Side-chain changes in a nanobody directed at an integrase DNA-binding domain

The target was an integrase DNA-binding domain-containing protein from Bacillota, possibly a single domain of it, with the sequence: MQRRKDNKGRVLKDGEVYRKSDGLYMYRWTVKNGKRHTIYDATLEGLREKEEKIQRDLAEGIRIPE

The starting binder was a 126-residue nanobody with the sequence: QVQLQESGGGLVQAGGSLTLSCAVSGLTSSNSSVGWFRQAPGKEREFVAAINYASGDTYYTDSVKGRFTISRDNAKNTVFLQMNSLKPEDTAVYYCAAFSPGYYDPEDPASVYNYWGQGTQVTVSS

Here is the predicted structure of the unmutated complex.
Amino acid sequence: MQRRKDNKGRVLKDGEVYRKSDGLYMYRWTVKNGKRHTIYDATLEGLREKEEKIQRDLAEGIRIPE
Amino acid sequence: QVQLQESGGGLVQAGGSLTLSCAVSGLTSSNSSVGWFRQAPGKEREFVAAINYASGDTYYTDSVKGRFTISRDNAKNTVFLQMNSLKPEDTAVYYCAAFSPGYYDPEDPASVYNYWGQGTQVTVSS
């Protein structure tokens, strides 16, 4: 399995994307109704903090903020 | 609230230089990025350069690499675009834009940069 990396060699998790053109990070996931959502952050750390909140909210059945 | 104001545009001969400035106010998150886009008449707006506020890393579209430099003065909340070796194809309205983290629907990916200035005209004569 090929590992996707950012510009600093850090390995990205499933759903994480690094956009090389302007250096932004994205996290994509799909909710139960099949709708896809994307968030962006300028840092991998900031992205991952949001990922953790999203995954916690999904596990608890809490509606994702718009 | 975030506000962006560009300045420094003008008329210049090919081979010349200009420095664009973007005064940034209200952008408080270090998880932000500020960049420059440009739009020539009859064309879509295109990415030019960006600077990541957290890392200081810079990014450029291929056609400007080696000629343009983006930088930031943190003390004055100003982002600069130094444009050297200007060519007629650089003629465009240049926009400063800011990315602030948030949630986006995939159906609107072009709106990643949330805040935009009014634009400043750069005209490069041959």

The site lay mainly on the target's strands, around Y18, L24 and H37 to D41, and on loops carrying N7, K8, S21, D22 and A42. The binder's CDR1 met target D41 and A42, CDR2 reached toward N7, K8 and Y18, and CDR3 lay across L24, I39 and Y40. Residues are numbered sequentially along each chain, without an antibody numbering scheme. All structures and binding outcomes were computed by a predictive model, and none was measured. Each step was compared with the parent sequence, the best design up to that point.

The first step combined S33K, N52L, G102I and P106L in the binder, and predicted affinity fell sharply. In the parent sequence, N52 hydrogen-bonded to the backbone of target A42, G102 paired backbone to backbone with Y40, P106 rested on H37, and S33 grazed L24 and A42. The variant could not be placed reliably. Leucine cannot make the side-chain bond of N52, and isoleucine may have crowded the backbone pairing, but neither effect was isolated.

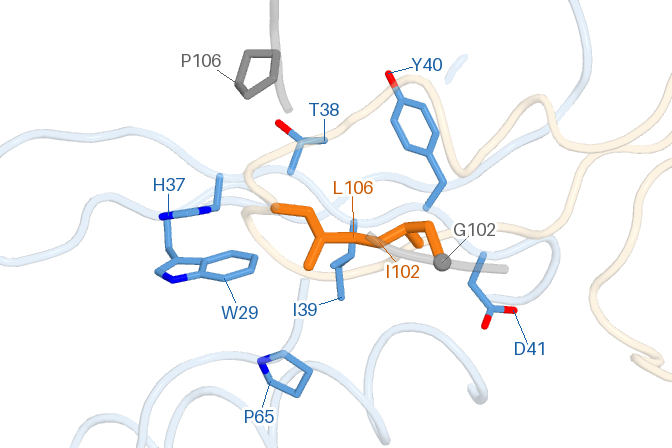
P106L and G102I near target H37, I39 and Y40, overlaid on the parent's pose, with old side chains gray, new ones orange and target residues blue. Throughout, dashed lines are the polar contacts of just the one model drawn; the description keeps to bonds found in a majority of the models.

With Y59R in CDR2, the nanobody was predicted to bind more weakly. The tyrosine had hydrogen-bonded to target N7 and Y18 while lying against D22 and G23. The variant's position was uncertain, but a flexible, charged arginine was probably a poor substitute for a flat ring on this turn.

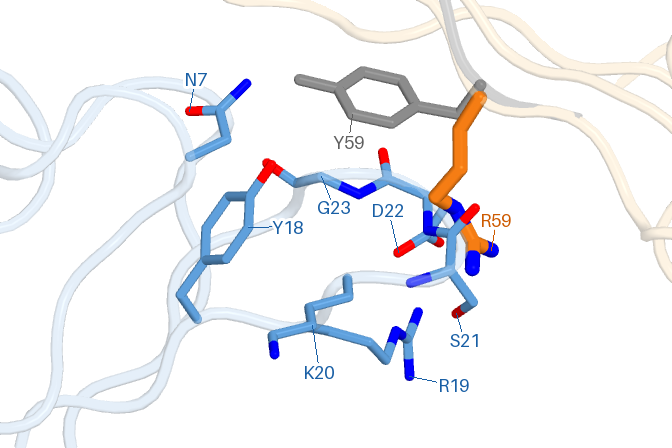
Y59R overlaid on the parent's pose, with target N7, Y18, D22 and G23.

The CDR3 pair F99D and Y103G gave a much lower predicted affinity. Binder F99 had sat against target L24, Y40, D41 and A42, and Y103 against the hydrophobic W29, I39, I54 and I64. No dependable complex emerged. Both rings were gone, and the new aspartate would have brought a negative charge close to target D41.

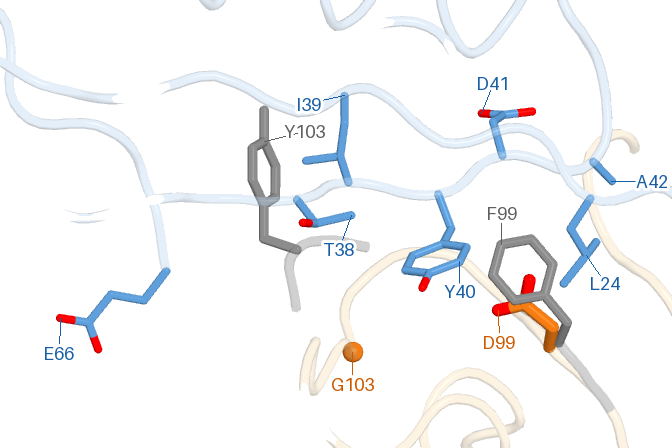
F99D and Y103G overlaid on the parent's pose, with target L24, I39, Y40 and D41.

Changing N31S, S32E, F99L and G102T together produced a design predicted to bind far worse, with no settled orientation. Binder N31 had hydrogen-bonded to target D41 and paired its backbone with A42, which S32 touched lightly. With F99 and G102 also altered, several contacts along target Y40 to A42 were at risk at once, and the loss could not be assigned to one change.

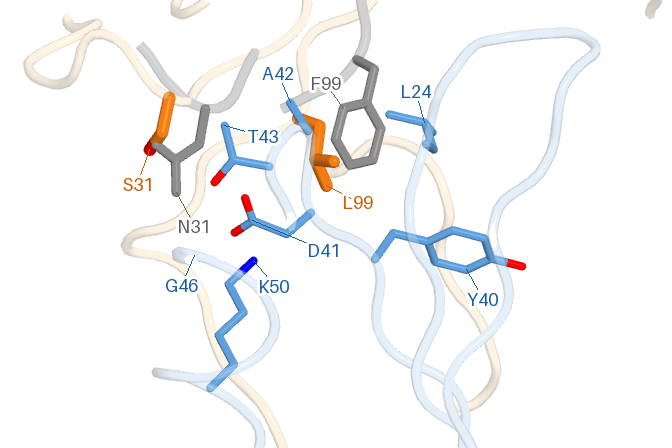
F99L and N31S beside target L24, Y40, D41 and A42.

The next step made N31D, S33T, A50S and V112L. Predicted affinity dropped steeply, and the model found no convincing placement. Binder S33 and A50 had been marginal contacts, whereas V112 had leaned on target Y40. An aspartate at 31 might repel target D41, to which asparagine could donate a hydrogen bond, although that change was not tested alone.

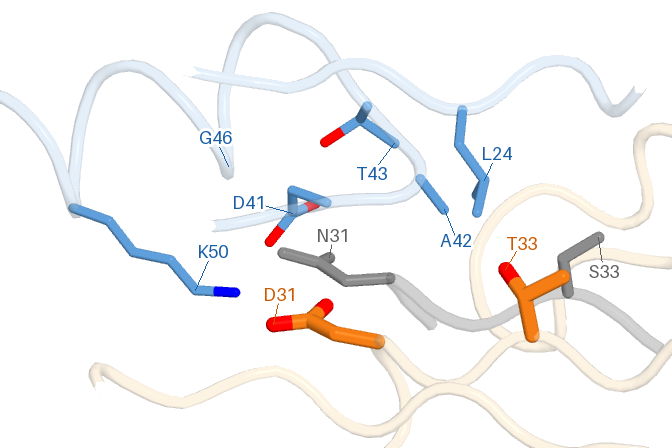
N31D and S33T with target L24, D41 and A42.

D57S on its own lowered predicted affinity. Binder D57 had formed a salt bridge with target K8, which neutral serine cannot do. The variant's binding mode was unresolved, but the result suggested that K8 favored an acidic partner in CDR2.

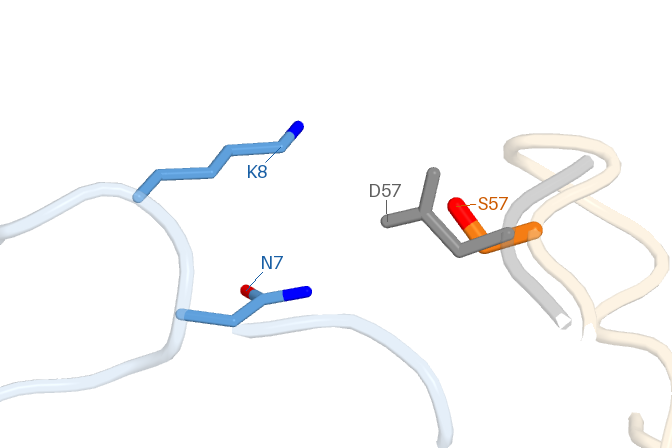
D57S beside target N7 and K8.

A variant carrying S33Y and Y59N was predicted to bind much more weakly and had no reliable pose. It put a large ring where binder S33 had just reached target L24 and A42, and removed the ring that had covered D22 and G23. Crowding at the former position and lost reach at the latter were both plausible.

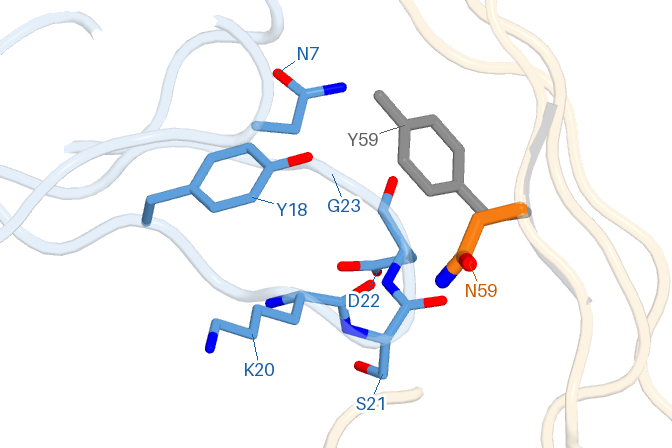
Y59N overlaid on the parent's pose, with target N7, Y18, D22 and G23.

After P106S in CDR3, predicted affinity was essentially unchanged. The proline had rested on target H37, whereas the serine made no persistent contact, and binder Y103 also lost touch with target I64. These peripheral contacts appeared dispensable, and the parent sequence was retained.

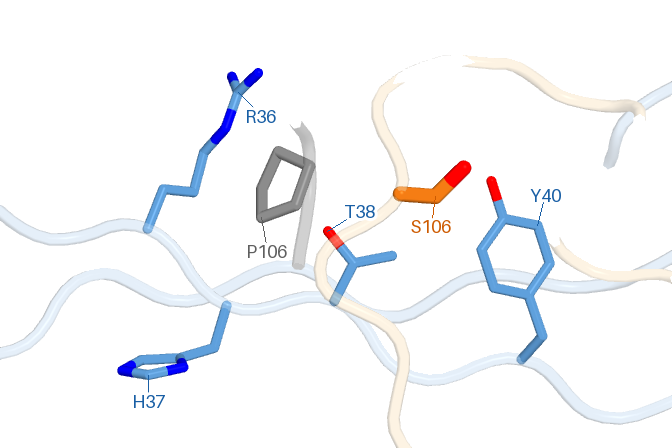
P106S near target R36, H37, T38 and Y40.

The single change F99Y was predicted to bind worse. It added only a hydroxyl to the ring that had fitted among target L24, Y40, D41 and A42, yet the complex could no longer be modelled with confidence. The pocket may have lacked either room or a hydrogen-bonding partner for that group.

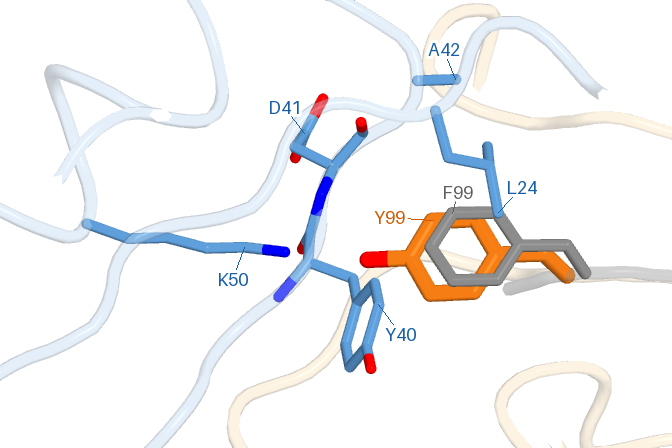
F99Y among target L24, Y40, D41 and A42.

With S33R, N52H, Y103F and P106D, predicted affinity was far lower and the docking uncertain. Phenylalanine could in principle have kept the contacts of binder Y103 with target W29 and I39. However, the step also enlarged S33, replaced the asparagine bonded to target A42 and put a charge in place of the proline by H37, so it said little about any one position.

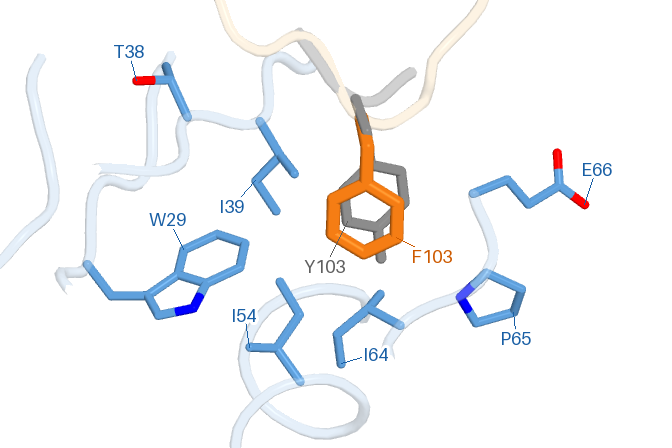
Y103F with target W29, I39, I54 and I64.

Y59E together with F99L caused a large fall in predicted affinity, leaving no trustworthy structure. The binder lost its aromatic rings against both the target's D22–G23 turn and the L24–Y40 surface. Glutamate near target D22 may have added repulsion.

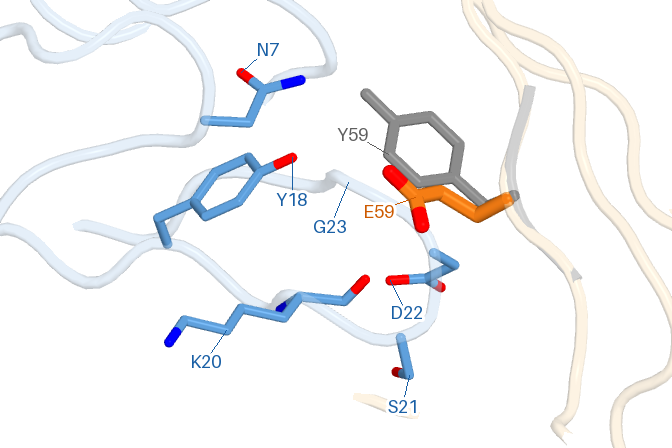
Y59E overlaid on the parent's pose, with target Y18, D22 and G23.

Y113A, at the end of CDR3, was predicted to bind far more weakly. The tyrosine had hydrogen-bonded to target D22 and lain against D22 and L24. Alanine offers neither the hydroxyl nor the reach, and the variant found no clear position. The ring may also have supported the shape of CDR3.

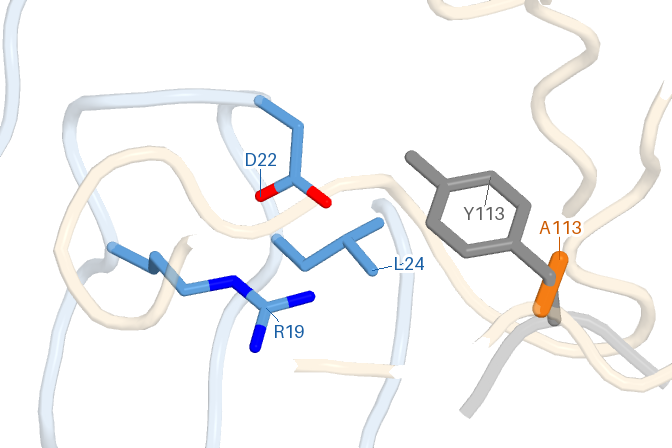
Y113A overlaid on the parent's pose, with target R19, D22 and L24.

When S32Y was paired with V112I, predicted affinity fell a long way. Binder S32 had only brushed target A42, and V112 had contacted Y40. Both replacements added bulk, which might have obstructed a close approach, but without a credible model of the complex the cause remained open.

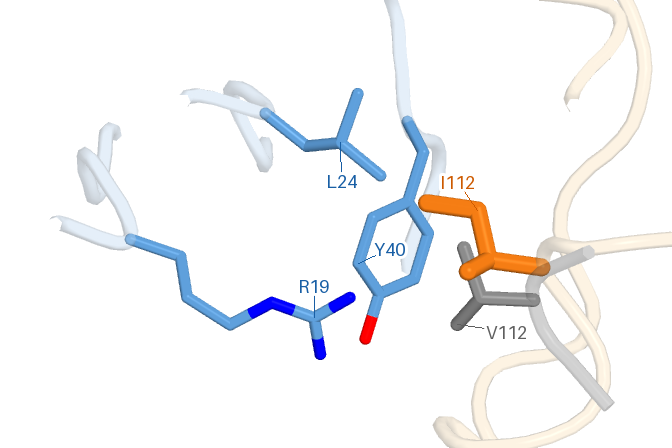
V112I beside target R19, L24 and Y40.

The combination S33A, N52K, S55D and Y103R was predicted to bind more tightly, and it became the parent sequence. Binder K52 kept the hydrogen bond to the backbone of target A42, added one to the backbone of G23, and lay against both residues, as suits a long side chain with a donor at its tip. D55, where serine had made no lasting contact, took over the salt bridge to target K8 from D57. Binder N31 also reached target T43, and Y59 reached S21. A33 remained a light contact, while R103 gave up the tyrosine's hydrophobic contacts. The CDR2 gains offered the likeliest explanation, though no change was isolated.

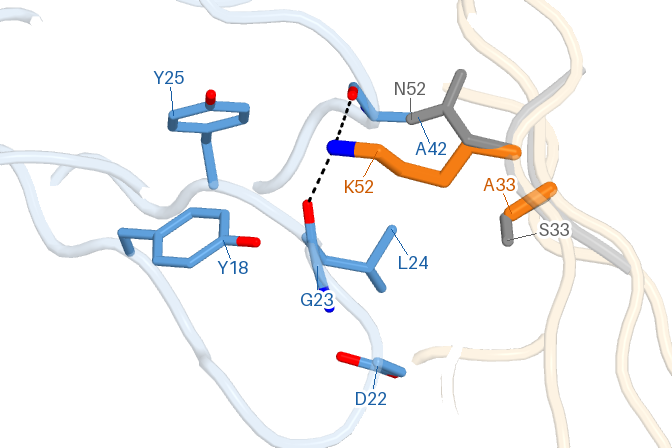
N52K and S33A with target G23, L24 and A42.

S100T and Y104R came next; predicted affinity rose, and both were carried forward. Neither residue at 100 held a contact with the target. Binder Y104 had by then only skimmed target E66, whereas R104 paired its backbone with T38 and lay on Y40. G102 recovered its backbone bond to Y40, and R103 settled against W29 and I39, although F47 left S21 and Y113 lost its hydrogen bond to D22. CDR3 thus seemed better aligned with the target strand, perhaps through loop shape more than added charge.

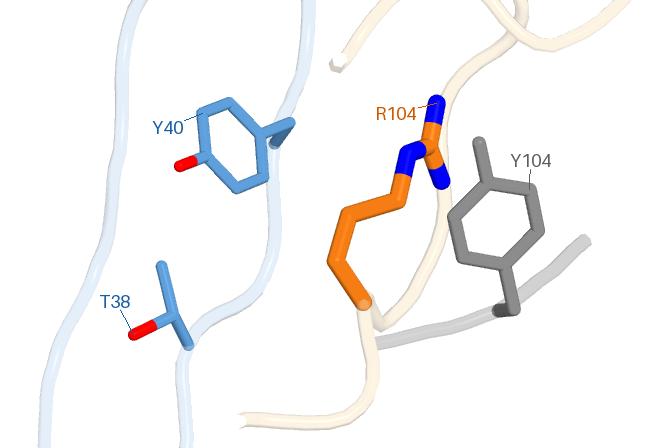
Y104R beside target T38 and Y40, with the old binder overlaid on the new pose.

For F99M, P101L, E107L and V112I, all in CDR3, predicted affinity was much lower. Binder M99 kept target L24 and D41 but lost Y40 and A42, and L101 lost the proline's contact with D41. Position 107 made no steady contact before or after. The backbone bonds from N31 to A42 and from G102 to Y40 disappeared, as did the packing of K52 on G23. New contacts from I112 to L24, D57 to N7 and D105 to H37 apparently could not compensate for a loosened center.

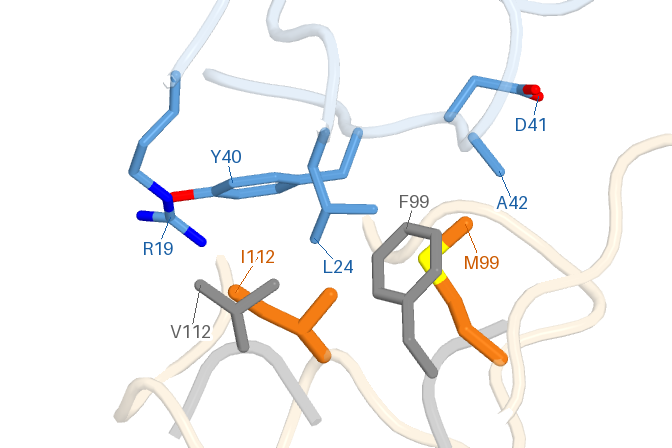
F99M and V112I with target L24, Y40, D41 and A42.

The following step combined three reversions, K52N, D55S and R103Y, with P106S. Predicted affinity stayed about level, so the parent sequence stood. The binder lost the contacts of K52 with target G23 and the salt bridge from D55 to K8. In exchange, Y103 lay on W29, I39, I64 and P65, replacing the arginine's hydrogen bond to the P65 backbone, and the backbone of S106 bonded to Y40. D57 also reached N7, and E107 reached M26. Gains and losses appeared to cancel.

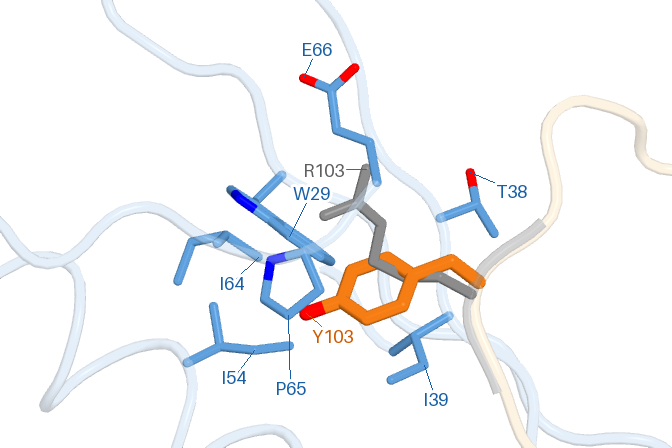
R103Y with target W29, I39, I64 and P65.

P106S was then made alone, and the design was predicted to bind better, becoming the parent sequence. The proline had scarcely touched target R36, whereas the serine's backbone hydrogen-bonded to Y40. Proline lacks a backbone NH and restricts a loop, so its removal could have permitted this bond. The same change had been neutral in the starting design, suggesting that it depended on the intervening changes. The comparison also implied that the three reversions in the preceding step had together carried a cost.

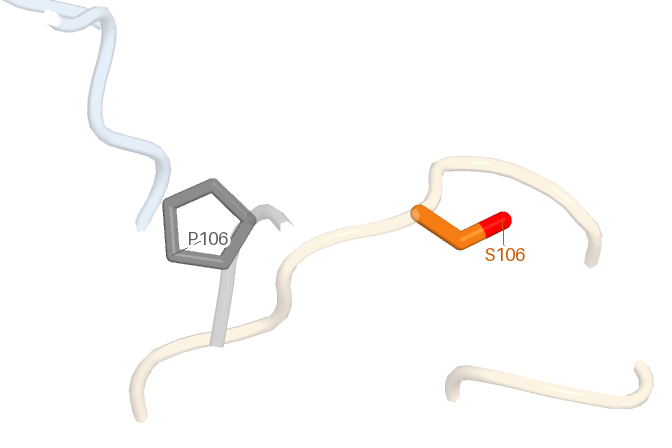
P106S with the old binder overlaid on the new pose and no target residue close enough to be drawn.

With N31Q and Y59R, the nanobody was predicted to bind worse. Binder Q31 preserved the asparagine's bonds to target D41 and A42 and also touched G46. R59 kept the hydrogen bond to Y18 and the contacts with D22 and G23, and bonded to the backbone of K20, but lost S21. These contacts did not readily explain the decline, although it agreed with the earlier result for Y59R alone.

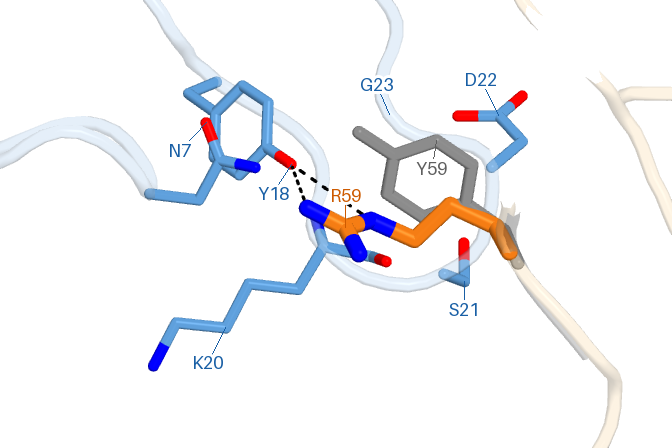
Y59R with target Y18, K20, S21, D22 and G23.

The best design carried S33A, N52K, S55D, S100T, Y103R, Y104R and P106S. It had a confidently modelled interface and was predicted to bind far more tightly than the start. Its sequence was: QVQLQESGGGLVQAGGSLTLSCAVSGLTSSNSAVGWFRQAPGKEREFVAAIKYADGDTYYTDSVKGRFTISRDNAKNTVFLQMNSLKPEDTAVYYCAAFTPGRRDSEDPASVYNYWGQGTQVTVSS

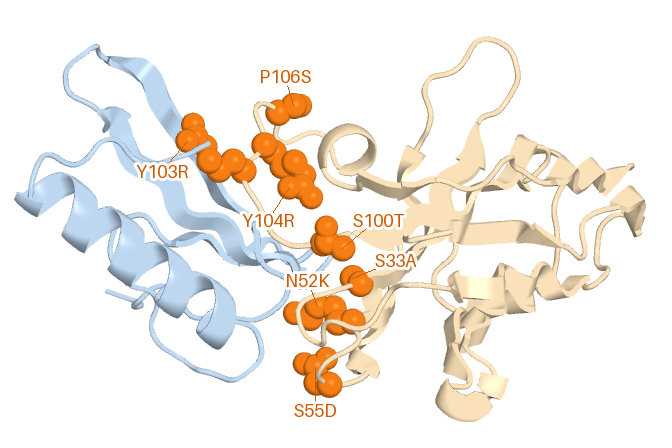
The whole final complex, with the target pale blue, the binder pale orange and side chains that differ from the start as orange spheres.

Overall, the predictions favored a binder that followed target T38 to A42 with backbone hydrogen bonds, supplied by binder N31, G102, R104 and S106. Around these, they favored phenylalanine at 99 against target L24 and Y40, a neutral amide at 31 for D41, and tyrosine at 59 for Y18 and the S21–G23 turn. Target K8 suited an acidic CDR2, with both D55 and D57 bridging to it in the best design. Lysine at 52, reaching the G23 and A42 backbones, and arginines at 103 and 104 were favored as parts of combinations, while serine at 106 helped only once the other retained changes were present.

The changes to avoid were replacing F99, even with tyrosine, replacing Y59, and removing the acid facing target K8. Cutting Y113 back to alanine was also strongly disfavored in the starting design, although it was not among the best design's main contacts. With less certainty, since they were tried only in groups, the predictions also argued against bulky residues at binder 32 and 33 and against replacing the glycine at 102.